# Interface mutations in a minibinder against an SMI1/KNR4 family protein

The target is an SMI1/KNR4 family protein from Burkholderiaceae.

Target sequence: MYENEFANGGPQVSMDDLQHAEADMGVQLPQDFKDYLLFANGGVPSKAYWPIDGGEYLWVKRFLSLKDSLGRGRPIEETYALGLQKAFLSPNLIPFAIDHGGNYFCLDRDGVYFYVVDAWRAEVGFEENARHAKRHLTDGIRSFINGLEEDGY

Starting binder sequence: MSLEEEYEEVKEDYRQAFKFLEKYYPEEDPKDPDPAFDEFMERQKAKGYPEGFPGGVSKYEAIKELYRQVTRDYIRLENEVDEERRR

All structures and binding effects described here are predicted by computation rather than measured in the laboratory.

## 1. F18M+Y67D+R68N

In the starting binder, the initial reference, F18 on helix 1 lies against target Y49, Y57, W59 and Y153. On helix 3, Y67 touches target H100 and G101, while R68 meets G101 and pairs with D118. When F18M+Y67D+R68N is introduced, predicted affinity falls sharply. No reliable complex emerges; losing two rings and a salt bridge may be responsible, but their effects cannot be separated.

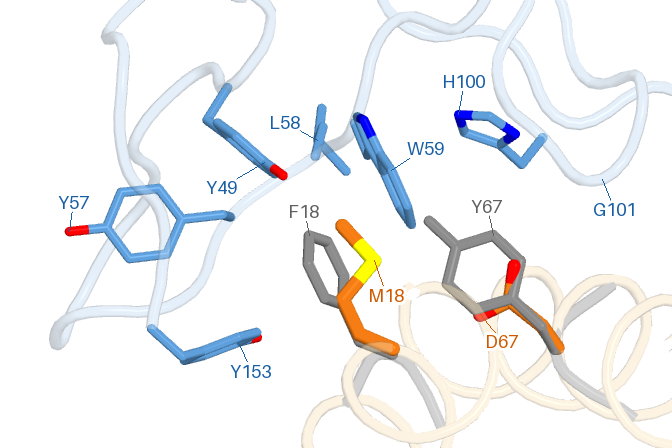
F18M and Y67D overlaid on the earlier pose near target Y57, W59 and H100, with old side chains gray, new ones orange and target residues blue. Each close-up shows one of several predicted models, with close polar atoms joined by dashes; the text goes by what most predictions agree on, which may be fewer bonds.

## 2. F18I+Y25N

This design alters F18 and the loop residue Y25, which rests on target W59 and H100. According to the modelling, F18I+Y25N greatly decreases binding. I18 keeps target W59 and Y153 but loses Y49 and Y57, and N25 makes no lasting contact. The lost aromatic packing probably outweighs a new hydrogen bond from binder Y67 to target D99.

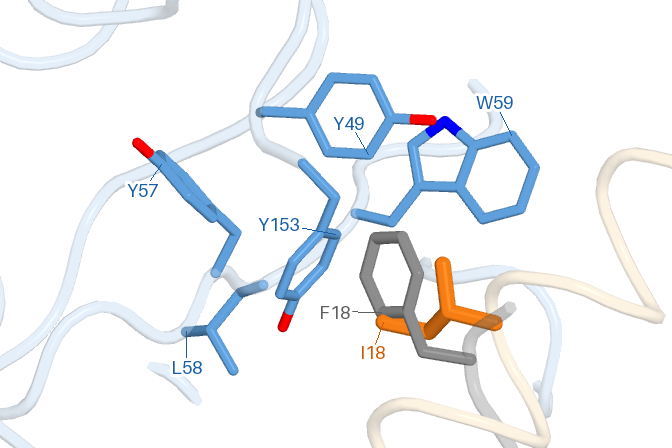
F18I among target Y49, Y57, W59 and Y153.

## 3. F18Y+E22A

One turn from F18, binder E22 hydrogen-bonds to target Y49 and touches W59. In predicted binding, the F18Y+E22A variant is severely impaired. It cannot be placed with confidence. The added hydroxyl may fit poorly among the target's rings, or alanine may leave W59 underpacked.

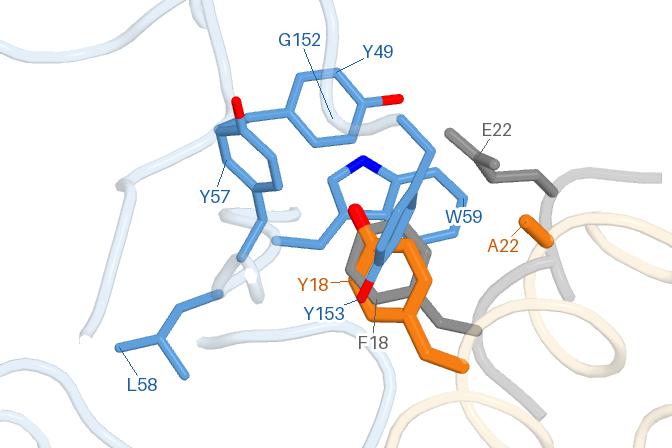
F18Y and E22A near target Y49, Y57, W59 and Y153.

## 4. K11R+Y25N+R68K

Binder K11, on helix 1, touches target E56; Y25 covers target W59 and H100, and R68 pairs with target D118. With K11R+Y25N+R68K in the binder, computed affinity roughly holds, and the reference stays. R11 gains a salt bridge to E56, K68 preserves the one to D118, and N25 again disengages. Unless the other mutations mask its cost, Y25N is tolerable, which implicates F18I in design 2.

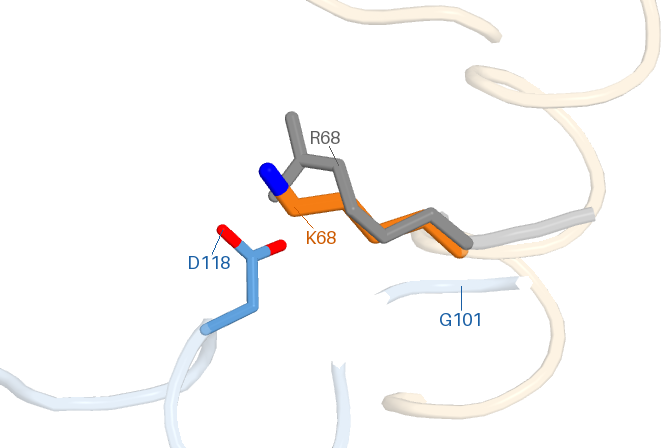
R68K beside target G101 and D118.

## 5. N79Y

Binder N79, on helix 3, hydrogen-bonds to the backbone of target R131 and H132. According to the model, N79Y leaves binding essentially unaffected, and it is not retained. Tyrosine lies against the same residues, so packing may offset the lost bonds.

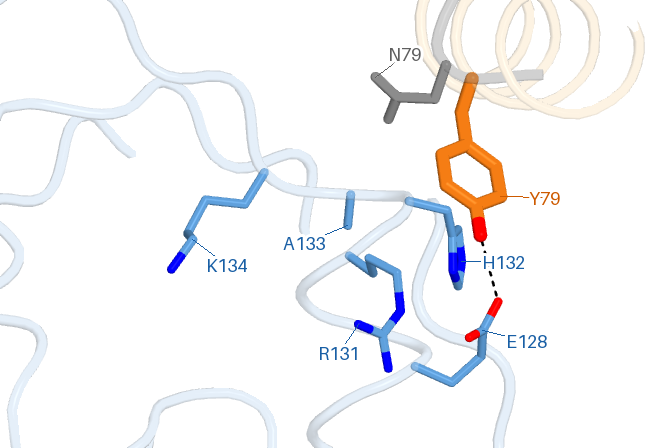
N79Y near target R131 and H132.

## 6. R76T+N79Q

Binder R76 only grazes target H132, near the backbone bonds made by N79. The R76T+N79Q variant is about unchanged in predicted binding and is set aside. T76 brushes target A119 and H132, Q79 makes only glancing contacts, and binder R68 adds packing with target D118. The asparagine's bonds appear dispensable.

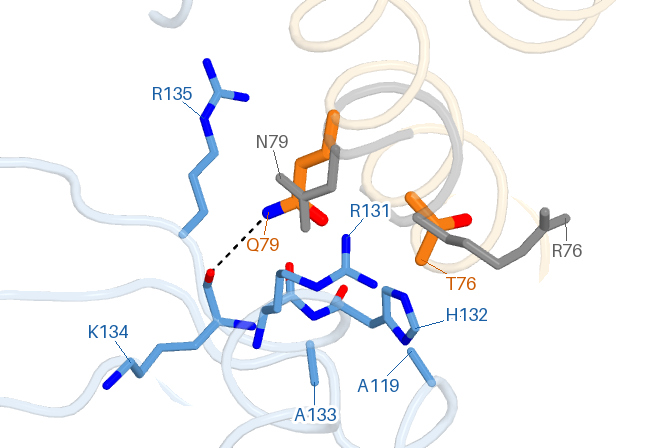
N79Q and R76T near target A119, R131, H132 and R135.

## 7. E22M

Binder E22, which bonds to target Y49 and lies against W59, now changes alone. When E22M is introduced, predicted affinity rises, and this design becomes the reference. M22 gives up the hydrogen bond but keeps W59. Binder Y14, F18 and E78 gain packing with target E56, L58 and R135, respectively. A flexible nonpolar chain probably suits this aromatic patch better than a carboxylate, which is costly to shield from water.

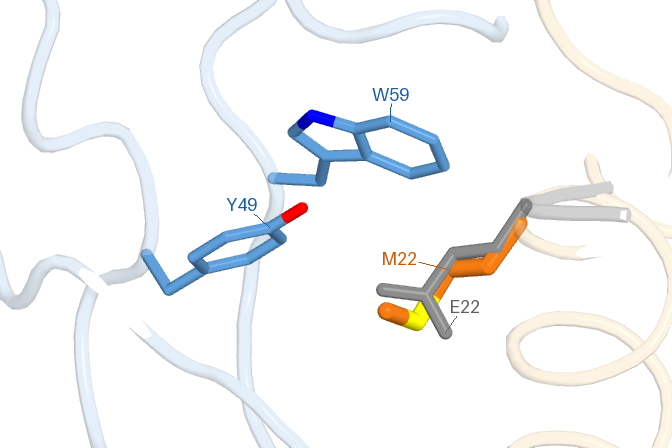
E22M beside target Y49 and W59.

## 8. Y14W+Y74T+E80N

Binder Y14 contacts target E56 and Y57 and bonds to the Y57 backbone. On helix 3, Y74 meets target I52 and E56, and E80 touches target H132. In the calculations, Y14W+Y74T+E80N strongly decreases binding, leaving no dependable pose. Tryptophan lacks the bonding hydroxyl and threonine lacks a ring's reach, so either could contribute.

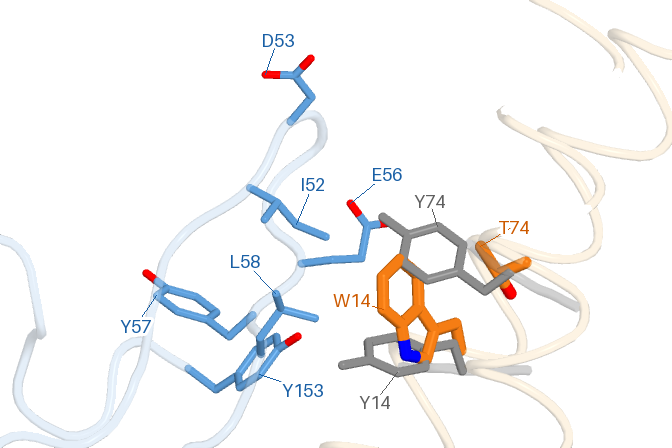
Y14W and Y74T near target I52, E56 and Y57.

## 9. K11E+R15K+M22L

Binder K11 touches target E56, R15 pairs with E56 and lies on target Y153, and M22 covers target W59. Predicted binding of the K11E+R15K+M22L variant is heavily impaired. Its bound arrangement is uncertain. Repulsion between E11 and the acidic E56 is plausible, although no mutation is isolated.

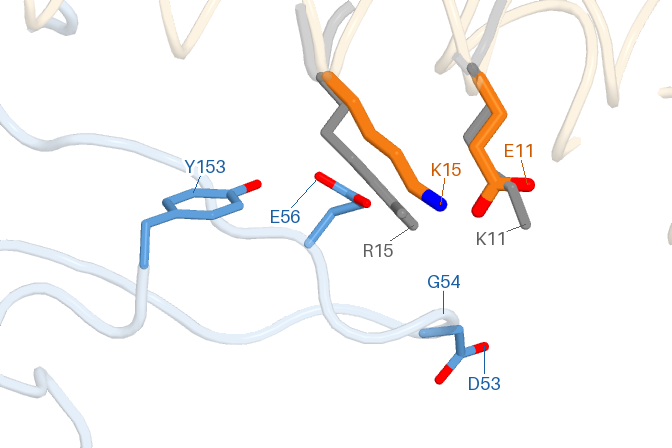
R15K and K11E near target D53, E56 and Y153.

## 10. D29E

Binder D29 sits in a loop without persistent target contact. With D29E in place, computed affinity falls steeply. E29 is equally unengaged, yet binder Y14 loses its packing with target Y57, and binder N79 and D82 lose polar links to target R135. The contacts do not reveal how this distant effect arises.

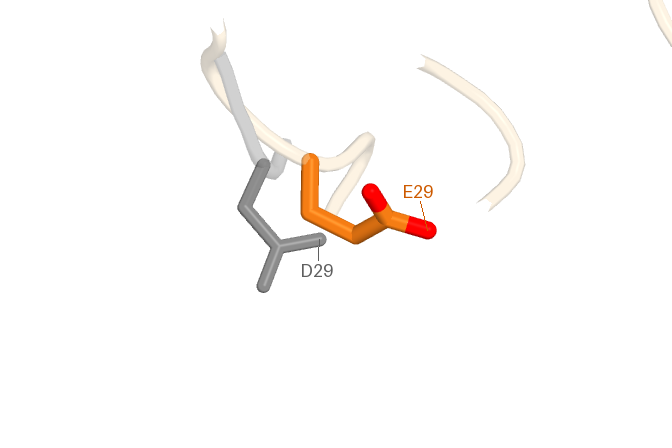
D29E, with no target residue close enough to draw.

## 11. Y25F+R76K

Binder Y25 rests on target W59 and H100, and R76 now lies against target H132. According to the model, Y25F+R76K greatly decreases binding. F25 keeps both partners, whereas K76 scarcely reaches H132. Nearby, binder E78 loses packing with target R135 and N79 loses a bond to the target K134 backbone, though contacts form elsewhere. Helix 3 may loosen, but design 6 tolerates threonine at 76, so the cause is unclear.

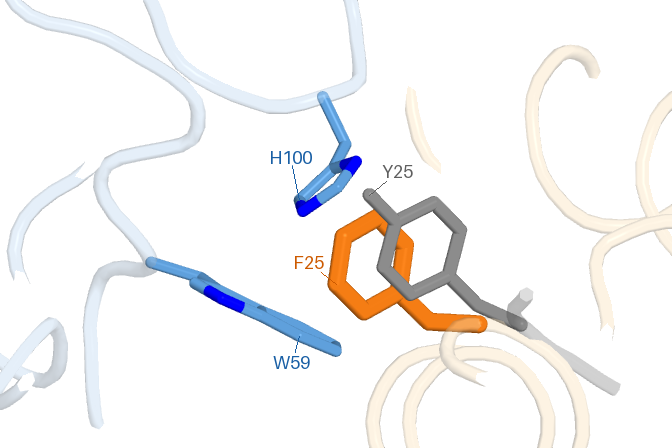
Y25F beside target W59 and H100.

## 12. K45R

Binder K45, on helix 2, has no stable partner on the target. In predicted binding, the K45R variant is essentially unchanged, and the reference stands. Arginine preserves the charge and likewise stays out of the interface.

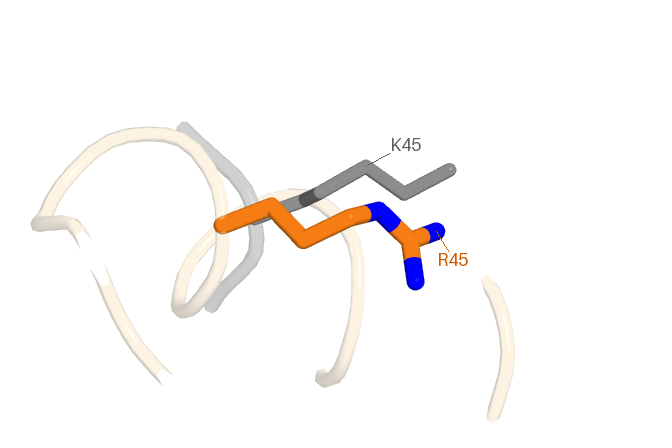
K45R, with no target residue in drawing range.

## 13. E39A

Binder E39 is another helix 2 residue without sustained target contact. When E39A is introduced, predicted affinity drops markedly. A39 does not engage the target either, so contacts offer no explanation; an effect on the binder's own fold is possible.

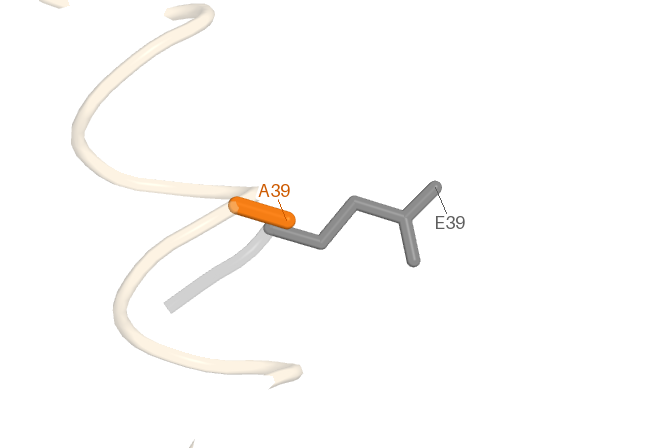
E39A, with no target residue near enough to show.

## 14. K45R+E78L

K45R returns alongside a change at binder E78, which forms a salt bridge with target R135 but sits near the like-charged D53. According to the modelling, K45R+E78L increases binding, and both mutations join the reference. L78 nestles against target I52, D53 and R135, while binder Y7 and Y74 gain hydrogen bonds to D53. Since K45R alone is neutral and R45 still lacks contacts, E78L is the likely cause. Relieving repulsion and adding nonpolar packing appear to be worth more than the salt bridge.

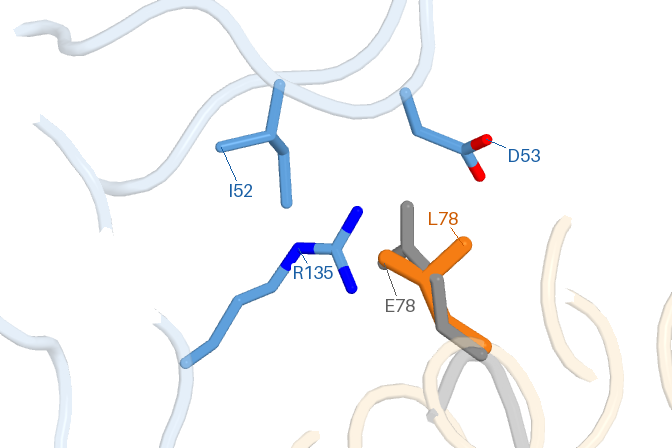
E78L among target I52, D53 and R135.

## 15. K11R+M22E+Y67F

Binder K11, M22 and Y67 touch target E56, W59 and H100, respectively. Computed binding of the K11R+M22E+Y67F variant is about unchanged, and it is not adopted. R11 forms salt bridges with target D53 and E56, E22 regains its bond to target Y49, and F67 only skims target D99 and G101. Gains at position 11 may balance the loss of methionine.

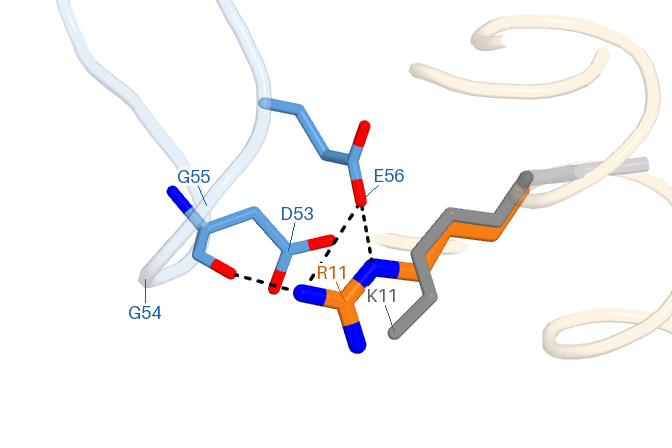
K11R near target D53 and E56.

## 16. D82S

Binder D82, late in helix 3, forms a salt bridge with target R135. With D82S in the binder, expected affinity holds, and the reference keeps aspartate. S82 hydrogen-bonds to R135, suggesting that a neutral polar partner suffices.

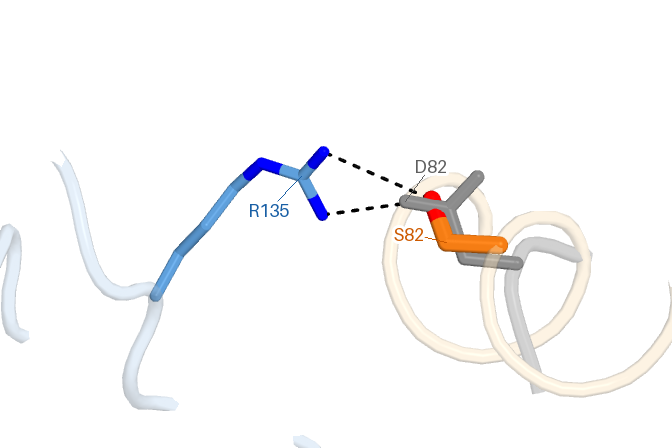
D82S beside target R135.

## 17. E6K+P50L+T71Q

Binder E6 on helix 1 and P50 in a loop lack lasting target contacts, while T71 on helix 3 touches target F114. In the model, E6K+P50L+T71Q increases binding, and all three are carried forward. Q71 keeps F114 and adds hydrogen bonds to target D99 and N103, although binder L21 and Y67 lose target H100. Glutamine's longer reach is a plausible reason, but indirect contributions from K6 and L50, still outside the interface, cannot be excluded.

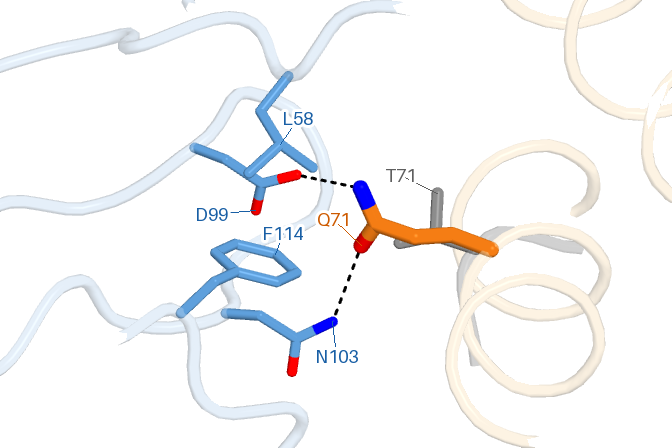
T71Q among target D99, N103 and F114.

## 18. Y25F+E83Y

Binder Y25 covers target W59 and H100, and E83 on helix 3 just reaches target R131. In predicted binding, the Y25F+E83Y variant is roughly unchanged, so it is not kept. F25 preserves the ring contacts and Y83 finds no steady partner. The hydroxyl at 25 seems unnecessary here, pointing to R76K or the different background in design 11.

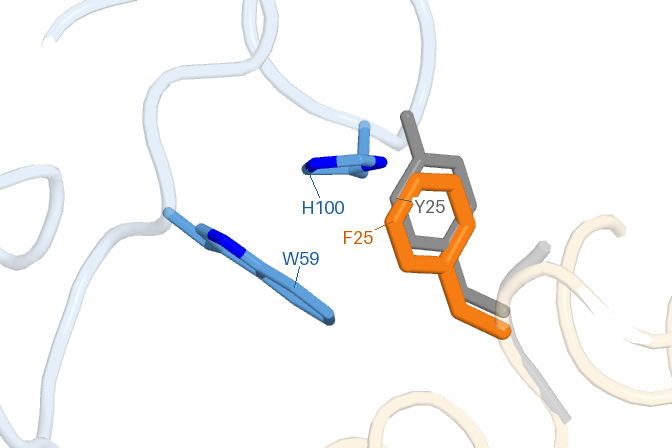
Y25F next to target W59 and H100.

## Final design and predicted preferences

The best binder is design 17, carrying E6K+E22M+K45R+P50L+T71Q+E78L. It is predicted to bind far better than the start, with a confidently modelled interface.

Final binder sequence: MSLEEKYEEVKEDYRQAFKFLMKYYPEEDPKDPDPAFDEFMERQRAKGYLEGFPGGVSKYEAIKELYRQVQRDYIRLLNEVDEERRR

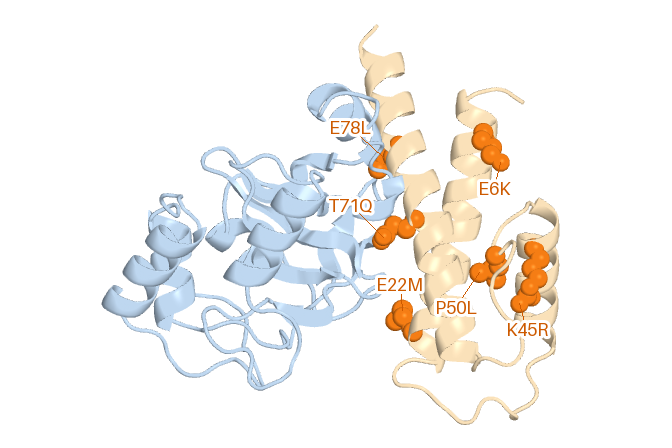
The final complex, with the target pale blue, the binder pale orange and side chains that differ from the start as orange spheres.

On binder helix 1, the predictions favor phenylalanine at 18 and methionine at 22 against the target's aromatic patch around Y49 and W59. They also support keeping tyrosine at 14 for the target Y57 backbone, and positive residues at 11 and 15 facing target D53 and E56.

On helix 3, they favor a positive residue at 68 for target D118, leucine at 78 between target D53 and R135, and probably glutamine at 71 for target D99 and N103. Binder Y74 and I75 supply packing against target I52, F114 and V116, though neither is tested alone. Binder positions 25, 79 and 82 appear more permissive.

The predictions disfavor acidic side chains near target D53 and E56. Every design replacing binder F18, or Y14 and Y74 together, also fares much worse, albeit alongside other mutations. Positions outside the interface are not automatically safe either, since D29E and E39A each sharply weaken predicted binding.